Biochemist: The target is a DUF2262 domain-containing protein from Capnocytophaga: MKSLQLTDLKKHETLPNSYQVSLAYKGRKVDLILDNYAYSLQQLLETANNLLVSLPDMDSKARRYLAQENIERFNTCREQQQEPTVSEEYLEHAMQLSAIQLFDESIDFYYHLNCDKDYQLIVEVDLLRGYKNPTFRQWFADAQVENKYLKKVTSFLKKVFKGK

The starting binder is a nanobody, numbered sequentially rather than by an antibody scheme: QVQLAESGGGLVQAGGSLRLSCAASGRTSSLHVMGWFRQAPGKERDFVAGIYLRSGITYYADSVKGRFTITRDNYKNTLYLQMDSLKPEDTAVYYCKGVKIFIATGLYEDVWGQGTLVTVSS

Backbone model:
């Protein structure tokens, strides 16, 4: 995978100090979001390029983890849709990486999975023990995406704190 | 995982000042927003002040503007609420809230502290 340069980065549409780039990965586009917090942009870019070296292995491990965690739920959904059940290996390969959000010391991987509707599975990857031995935690959500309310930080803060 | 722990609550006379702290531990770099809420006896939990950690932009409830100031320290793991010109109606349990945003989807996850009691006597 080609190393990223500063010129490849686009500012995130709504979040200050955050950047995004579209990766070509396994014949698809994957969005990489550099969530710039304490690091300089150059340091964050170096971290991103180190991630890209390990990405195929981390993606594979994350999808295996997700398949193990979700096989019963997925097959229950398939039975309700009157579809045959599948193996963990099938489910592992059915999920496709769509986005990566990179923080100073951890990563979120975003996957799509379709059954009765499109689901967003998110894996939080803890890098405490390095890239070879990541620790995973999943987060599961409906795949609806609403980035419009991030266009202005003050409006977003008002929504987050008052929009109950 | 992120954990939040508030401190600095106590008893203070009207017109006085108090400084609350919220210590964040764990994966604190994943937080985008921190803020303060308060809950008076018999009332709903109300927003007090918030900060977007990436930019430092702040937002305050109208009832506390000019009296309360939200800040964070140089170490980036502690949020403060400086409360000046305190009134009896500021009496409440004060809670710290942290928010992680999943930027690609716009969804978010909250975390709350356990609260610290502030009592303002007349």
């Amino acid at each position: 995978m080609k190393s990223l340069q500063l010129t490849d980065l686009k500012k995130h549409e709504t979040l200050p100090n955050s950047y995004q780039v579209s990766l070509a990965y396994k014949g698809r586009k994957v969005d990489l979001i550099l969530d710039n917090y304490a690091y300089s942009l150059q340091q964050l870019l170096e971290t991103a390029n180190n991630l890209l070296v390990s990405l195929p292995d981390m993606d594979s491990k994350a999808r295996r983890y997700l398949a193990q965690e979700n096989i019963e739920r997925f097959n229950t959904c398939r039975e309700q849709q009157q579809e045959p059940t599948v193996s963990e290996e099938y489910l592992e390969h059915a999920m496709q990486l769509s986005a990566i959000q990179l923080f100073d010391e951890s990563i979120d991987f975003y996957y799509h999975l379709n059954c009765d509707k499109d689901y967003q599975l998110i894996v939080e990857v803890d890098l405490l023990r390095g890239y070879k031995n990541p620790t995973f935690r999943q987060w599961f959500a409906d795949a609806q995406v609403e980035n419009k309310y991030l266009k202005k930080v003050t409006s977003f803060l008002k929504k987050v704190f008052k929009g109950k | 995982q992120v954990q939040l722990a508030e401190s600095g609550g106590g008893l203070v006379q009207a017109g006085g000042s108090l400084r609350l702290s919220c210590a964040a531990s764990g994966r604190t770099s994943s937080l985008h927003v921190m803020g303060w809420f308060r809950q008076a006896p018999g009332k709903e939990r109300d927003f007090v002040a918030g900060i977007y950690l990436r930019s430092g932009i702040t937002y305050y409830a109208d009832s506390v503007k000019g009296r309360f100031t939200i800040t964070r320290d140089n170490y980036k793991n502690t949020l403060y609420l400086q409360m000046d010109s305190l009134k009896p109606e500021d009496t409440a349990v004060y809670y710290c809230k942290g928010v992680k945003i999943f930027i690609a989807t716009g969804l978010y996850e909250d975390v709350w502290g356990q609260g610290t009691l502030v009592t303002v006597s007349s």

Where do they meet?

Structural biologist: All structures and binding changes here are computed predictions, not laboratory measurements. The binder's CDR3 lies across target strands bearing I33, Y110, I122 and W139. CDR1 reaches the target's acidic E124 and D126, while CDR2 and the framework meet a target helix carrying L157 and F161.

Biochemist: Suppose R27→I is introduced into the binder's CDR1. What happens to binding?

Structural biologist: It is predicted to improve greatly, and this design becomes the parent for further edits. Arginine forms a salt bridge with target E124 and rests against D126. Isoleucine gives up the bridge but touches both residues, plus S106 and L128. Nearby, binder S29 gains hydrogen bonds to target D104 and E105. A compact hydrophobic side chain may seat this loop better, despite the acidic surroundings.

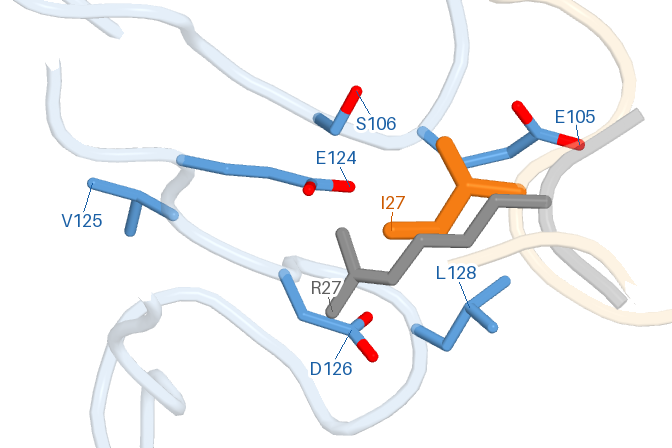
R27→I is shown with the old side chain gray, the new one orange, and target residues including S106, E124, D126 and L128 blue. Only one of the repeated predictions is pictured each time, with dashes for its possible hydrogen bonds; the text goes by what most predictions agree on, which may be fewer bonds.

Biochemist: True or false: R54→H, in CDR2, strengthens binding.

Structural biologist: False; predicted binding is much weaker, so the parent stays. Histidine hydrogen-bonds to target D35 and still touches Y37, but lacks arginine's salt bridge to D35, hydrogen bond to the N36 backbone and contact with P16. Binder S29 also loses hydrogen bonds. Arginine's reach and charge probably both matter.

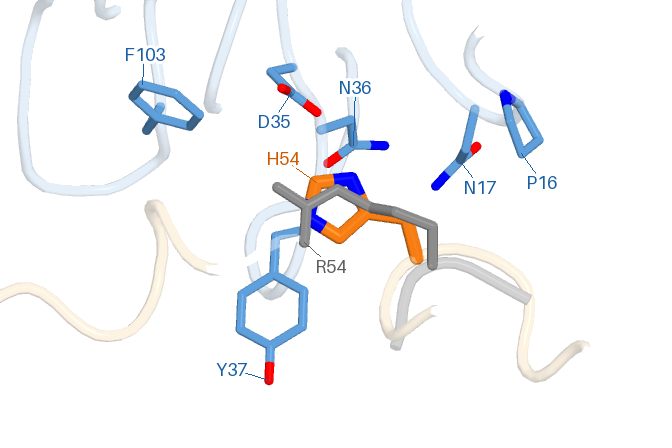
R54→H is shown beside target P16, D35, N36 and Y37.

Biochemist: For A104→H, in CDR3, which way does binding move?

Structural biologist: Upward in the prediction, making this the new parent. Alanine touches only target Y110, whereas histidine also reaches I33 and A99. The larger side chain seems to cover a hydrophobic patch that a methyl group leaves open.

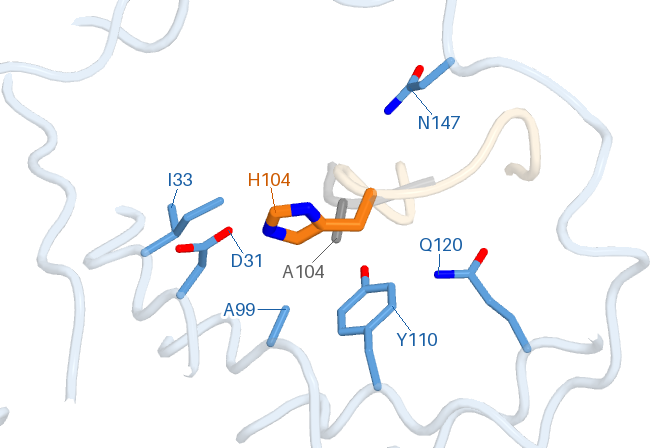
A104→H is shown with target I33, A99 and Y110.

Biochemist: Is T105→I, next along the loop, harmful or helpful?

Structural biologist: Harmful to modelled binding, so threonine stays. Isoleucine keeps threonine's contact with target Y110 and adds Q120 and I122. That looks favorable, and the contacts don't explain the decline.

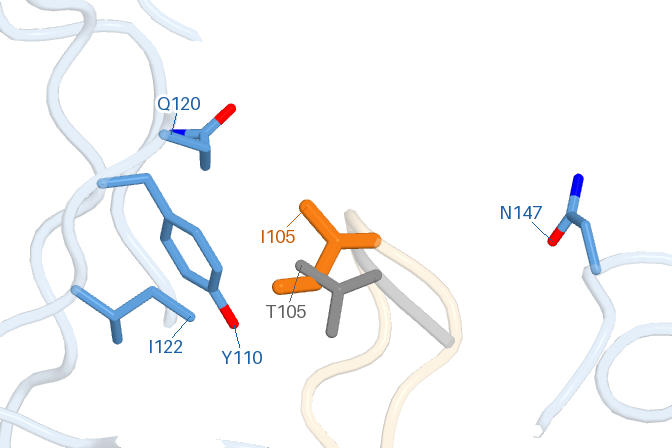
T105→I is shown near target Y110, Q120 and I122.

Biochemist: Suppose CDR1 takes V33→A. What happens?

Structural biologist: Little change is predicted, and the parent is kept. Alanine sits against L157 and F161 on the target helix just as valine does, so valine's extra methyl groups appear dispensable.

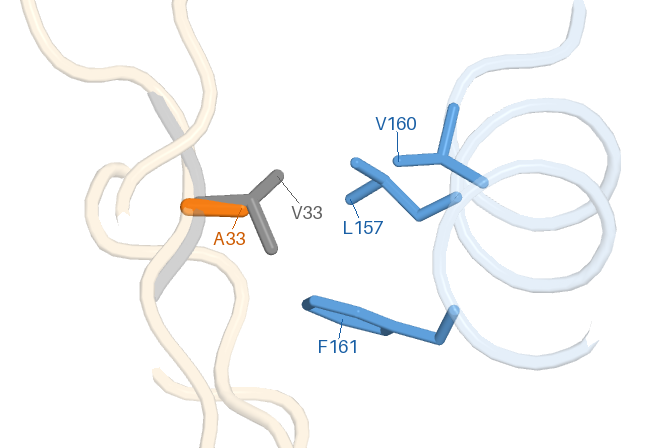
V33→A is shown facing target L157, V160 and F161.

Biochemist: True or false: V99→T with H104→A, both in CDR3, strengthens binding.

Structural biologist: False; computed binding falls sharply, and neither edit is kept. Threonine still touches target V160, but brings a hydroxyl to a hydrophobic contact. Alanine retains target Y110 and picks up Y149 while losing I33 and A99. Undoing the earlier gain at 104 probably contributes, though the cost may be shared.

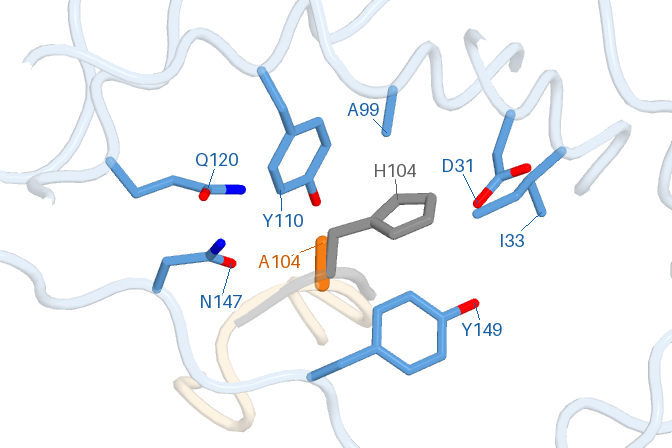
H104→A is shown among target I33, A99, Y110 and Y149.

Biochemist: Which direction does binding take with I27→G in CDR1, plus T105→Y and E109→R in CDR3?

Structural biologist: Steeply downward, by prediction, so the parent stands. Glycine gives up nearly all of isoleucine's packing, tyrosine touches target Q120 instead of Y110, and the charge reversal at 109 removes a salt bridge to target R137. The binder also shifts on the target, and no single edit can be blamed.

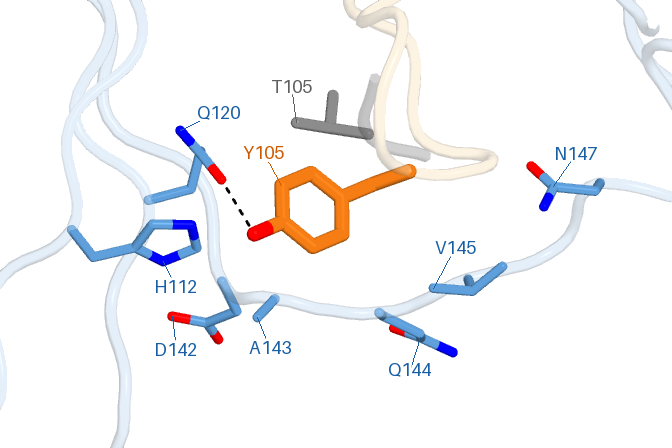
T105→Y is shown with target H112, Q120, V145 and N147.

Biochemist: Does F102→W, in CDR3, help or harm the complex?

Structural biologist: It is expected to harm it badly and is dropped. Phenylalanine nestles among target D108, Y110, I122 and W139. The tryptophan design cannot be placed reliably, so its contacts are unknown, but the larger ring may not fit.

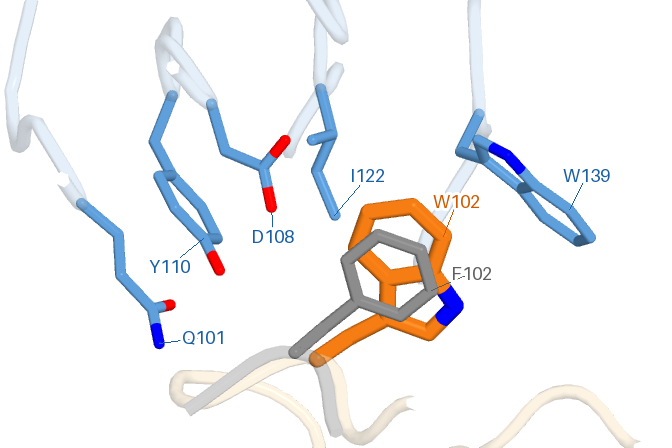
F102→W is shown amid target D108, Y110, I122 and W139.

Biochemist: What if the neighboring binder residue changes, I103→P?

Structural biologist: Binding is predicted to weaken greatly, so isoleucine remains. It contacts target L15, I33, Q101 and L150, and its backbone hydrogen-bonds to Q101 and Y110. Proline keeps only the packing against L15 and Q101. Its constrained ring and missing amide hydrogen plausibly suit this stretch of backbone poorly.

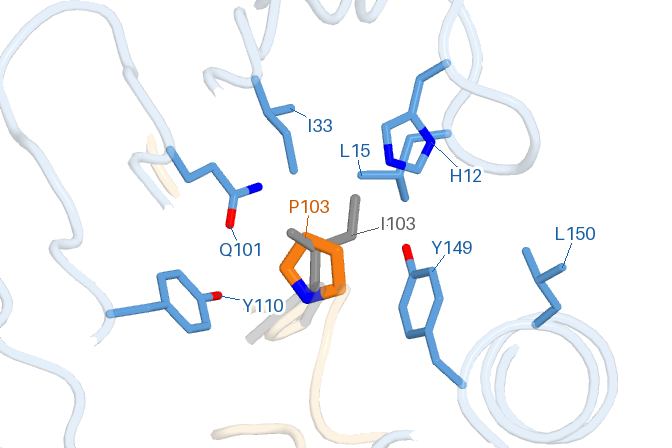
I103→P is shown with target L15, I33, Q101, Y110 and L150.

Biochemist: True or false: combining V33→A, H104→I and T105→N strengthens binding.

Structural biologist: True, predicted binding improves, and all three enter the parent. Alanine keeps the same helix contacts. Isoleucine meets target I33, A99 and Y110 as histidine does, but with a wholly nonpolar side chain. Asparagine trades contact with target Y110 for a hydrogen bond to Q120. Since V33→A alone is about neutral, the CDR3 pair is the likelier source of the gain.

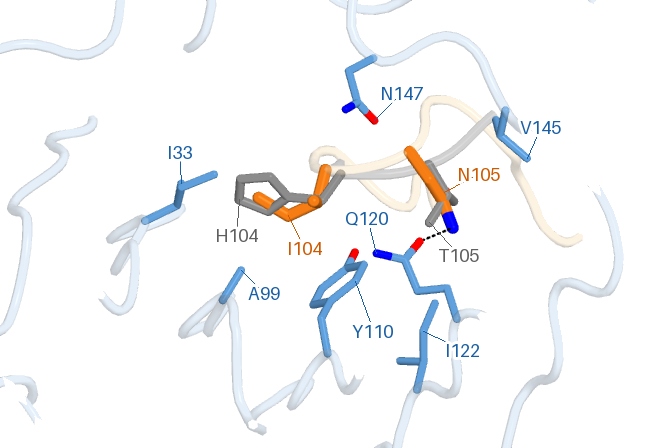
H104→I and T105→N are shown beside target I33, A99, Y110 and Q120.

Biochemist: For K100→G, I101→Y and L107→Y together in CDR3, which way does binding go?

Structural biologist: Far downward in the prediction, and none is retained. In the parent, K100 forms salt bridges with target D108 and E124, I101 lies against target F156 and L157, and L107 only grazes target A141. Glycine cannot make those bridges, and tyrosine might crowd the helix, but without a trustworthy model of this complex the cause stays uncertain.

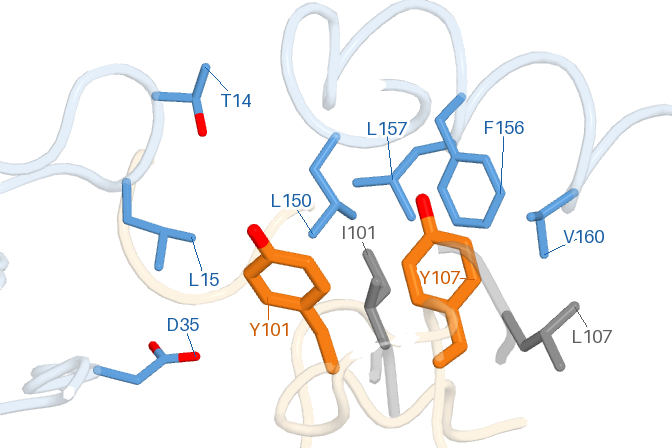
I101→Y and L107→Y are laid onto the parent's pose, with target L15, L150, F156 and L157 drawn.

Biochemist: Is I104→S in the binder harmful or helpful?

Structural biologist: Very harmful to computed binding, so the parent is unchanged. Serine keeps target Y110 but loses I33 and A99. Like alanine, it appears too short to cover that patch, and its hydroxyl is a poor match for nonpolar neighbors.

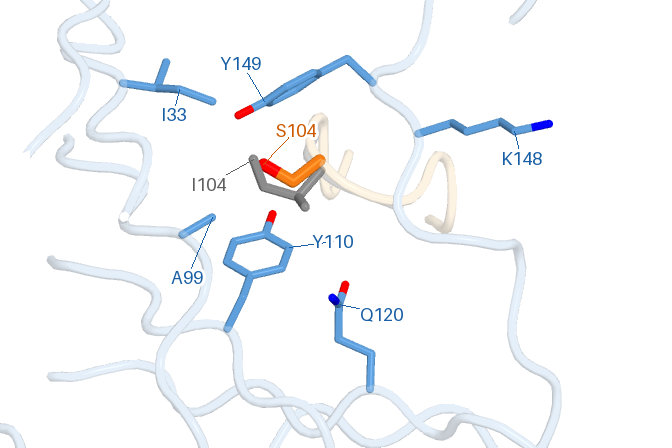
I104→S is shown near target I33, A99 and Y110.

Biochemist: Suppose I51→F in CDR2 comes with N105→I in CDR3. What follows?

Structural biologist: Binding is expected to improve, and both are carried forward. Either residue at 51 only brushes target F161. Isoleucine 105 exchanges the hydrogen bond to Q120 for packing against target Y110, Q120, W139 and N147. Yet the earlier T105→I, beside binder H104, is unfavorable. Its value may depend on its neighbors, or F51 may help indirectly; this design cannot separate the two.

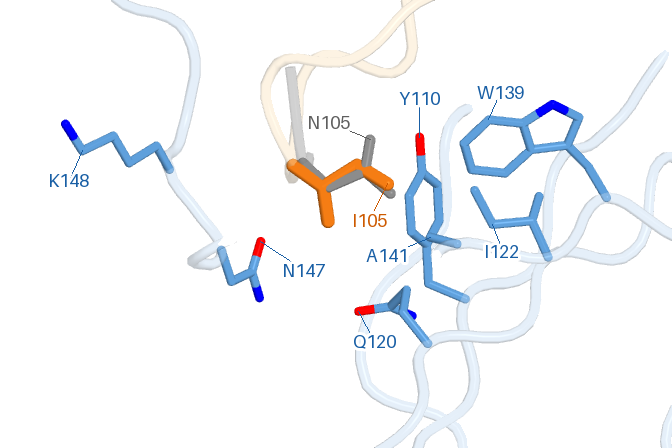
N105→I is shown among target Y110, Q120, W139 and N147.

Biochemist: True or false: I27→F in CDR1 with Y59→F in CDR2 strengthens binding.

Structural biologist: False; modelled binding is far weaker, and both are discarded. Phenylalanine 27 keeps target E124 and D126 but leaves S106 and L128 for T135, F136 and R137, while binder S29 loses its hold on target Y37 and D104. Phenylalanine 59 preserves the helix packing but lacks the hydroxyl that bonds to the backbone of target T154. Either edit could be responsible.

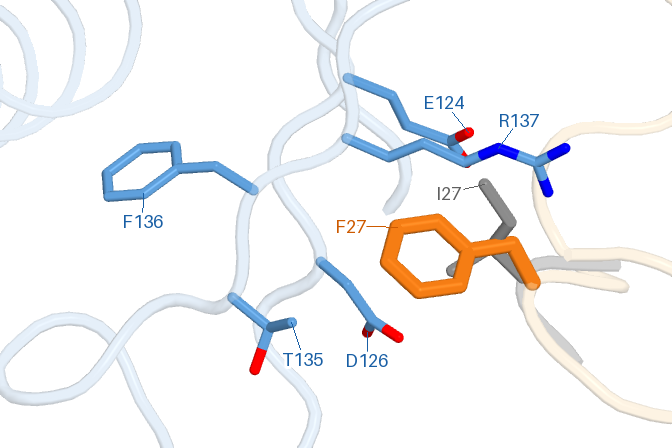
I27→F is shown with the parent laid onto the new pose, beside target E124, D126, T135, F136 and R137.

Biochemist: In which direction does V99→A, in CDR3, move binding?

Structural biologist: Sharply downward, as predicted, so valine stays. Valine presses against target V160, which alanine hardly reaches. Binder A33 also loses contact with target L157, and binder Y59 its bond to T154, suggesting that valine helps brace the binder against the helix.

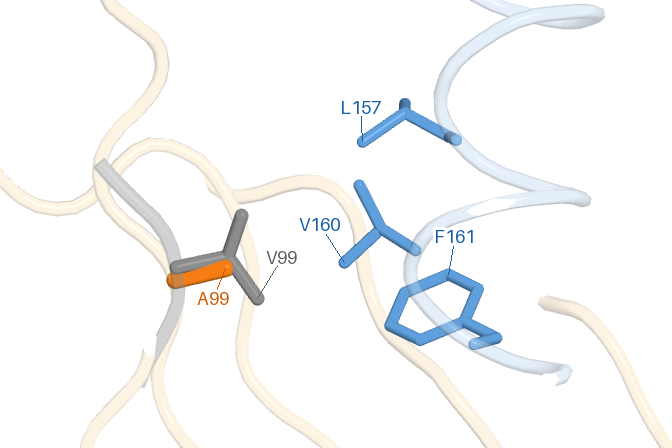
V99→A is shown facing target L157, V160 and F161.

Biochemist: Which design is best overall?

Structural biologist: The one carrying R27→I, V33→A, I51→F, A104→I and T105→I. Its predicted binding is far better than the starting design's, and its interface is modelled with confidence.

Its sequence is: QVQLAESGGGLVQAGGSLRLSCAASGITSSLHAMGWFRQAPGKERDFVAGFYLRSGITYYADSVKGRFTITRDNYKNTLYLQMDSLKPEDTAVYYCKGVKIFIIIGLYEDVWGQGTLVTVSS

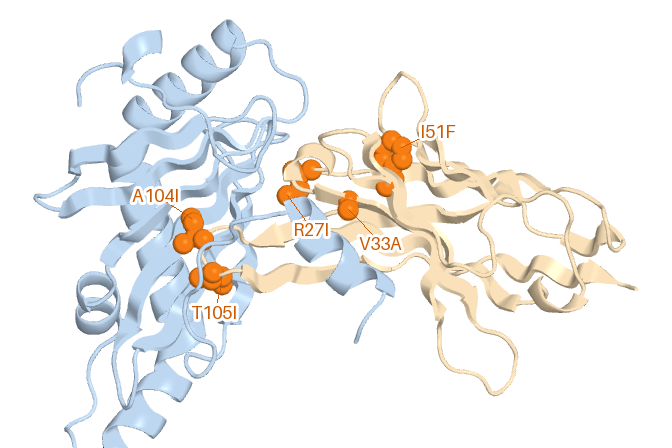
The whole final complex is shown with the target pale blue, the binder pale orange and side chains that differ from the start as orange spheres.

Biochemist: So what does this target want from a binder?

Structural biologist: The predictions favor a hydrophobic CDR3 with closely matched side chain sizes. That means valine at 99 against the helix, phenylalanine at 102, isoleucine at 103 with its backbone free to hydrogen-bond, and a residue at 104, such as isoleucine, large enough to reach target I33 and A99. In CDR1 they favor isoleucine at 27, while 33 accepts alanine or valine. Isoleucine at 105 is supported only in combination with other edits.

Around that core, they favor keeping binder R54 paired with target D35. The salt bridges of binder K100 and E109 and the hydroxyl of Y59 also look worth preserving, though that evidence comes from combined edits. They disfavor shrinking 99 or 104, tryptophan at 102, proline at 103 and histidine at 54.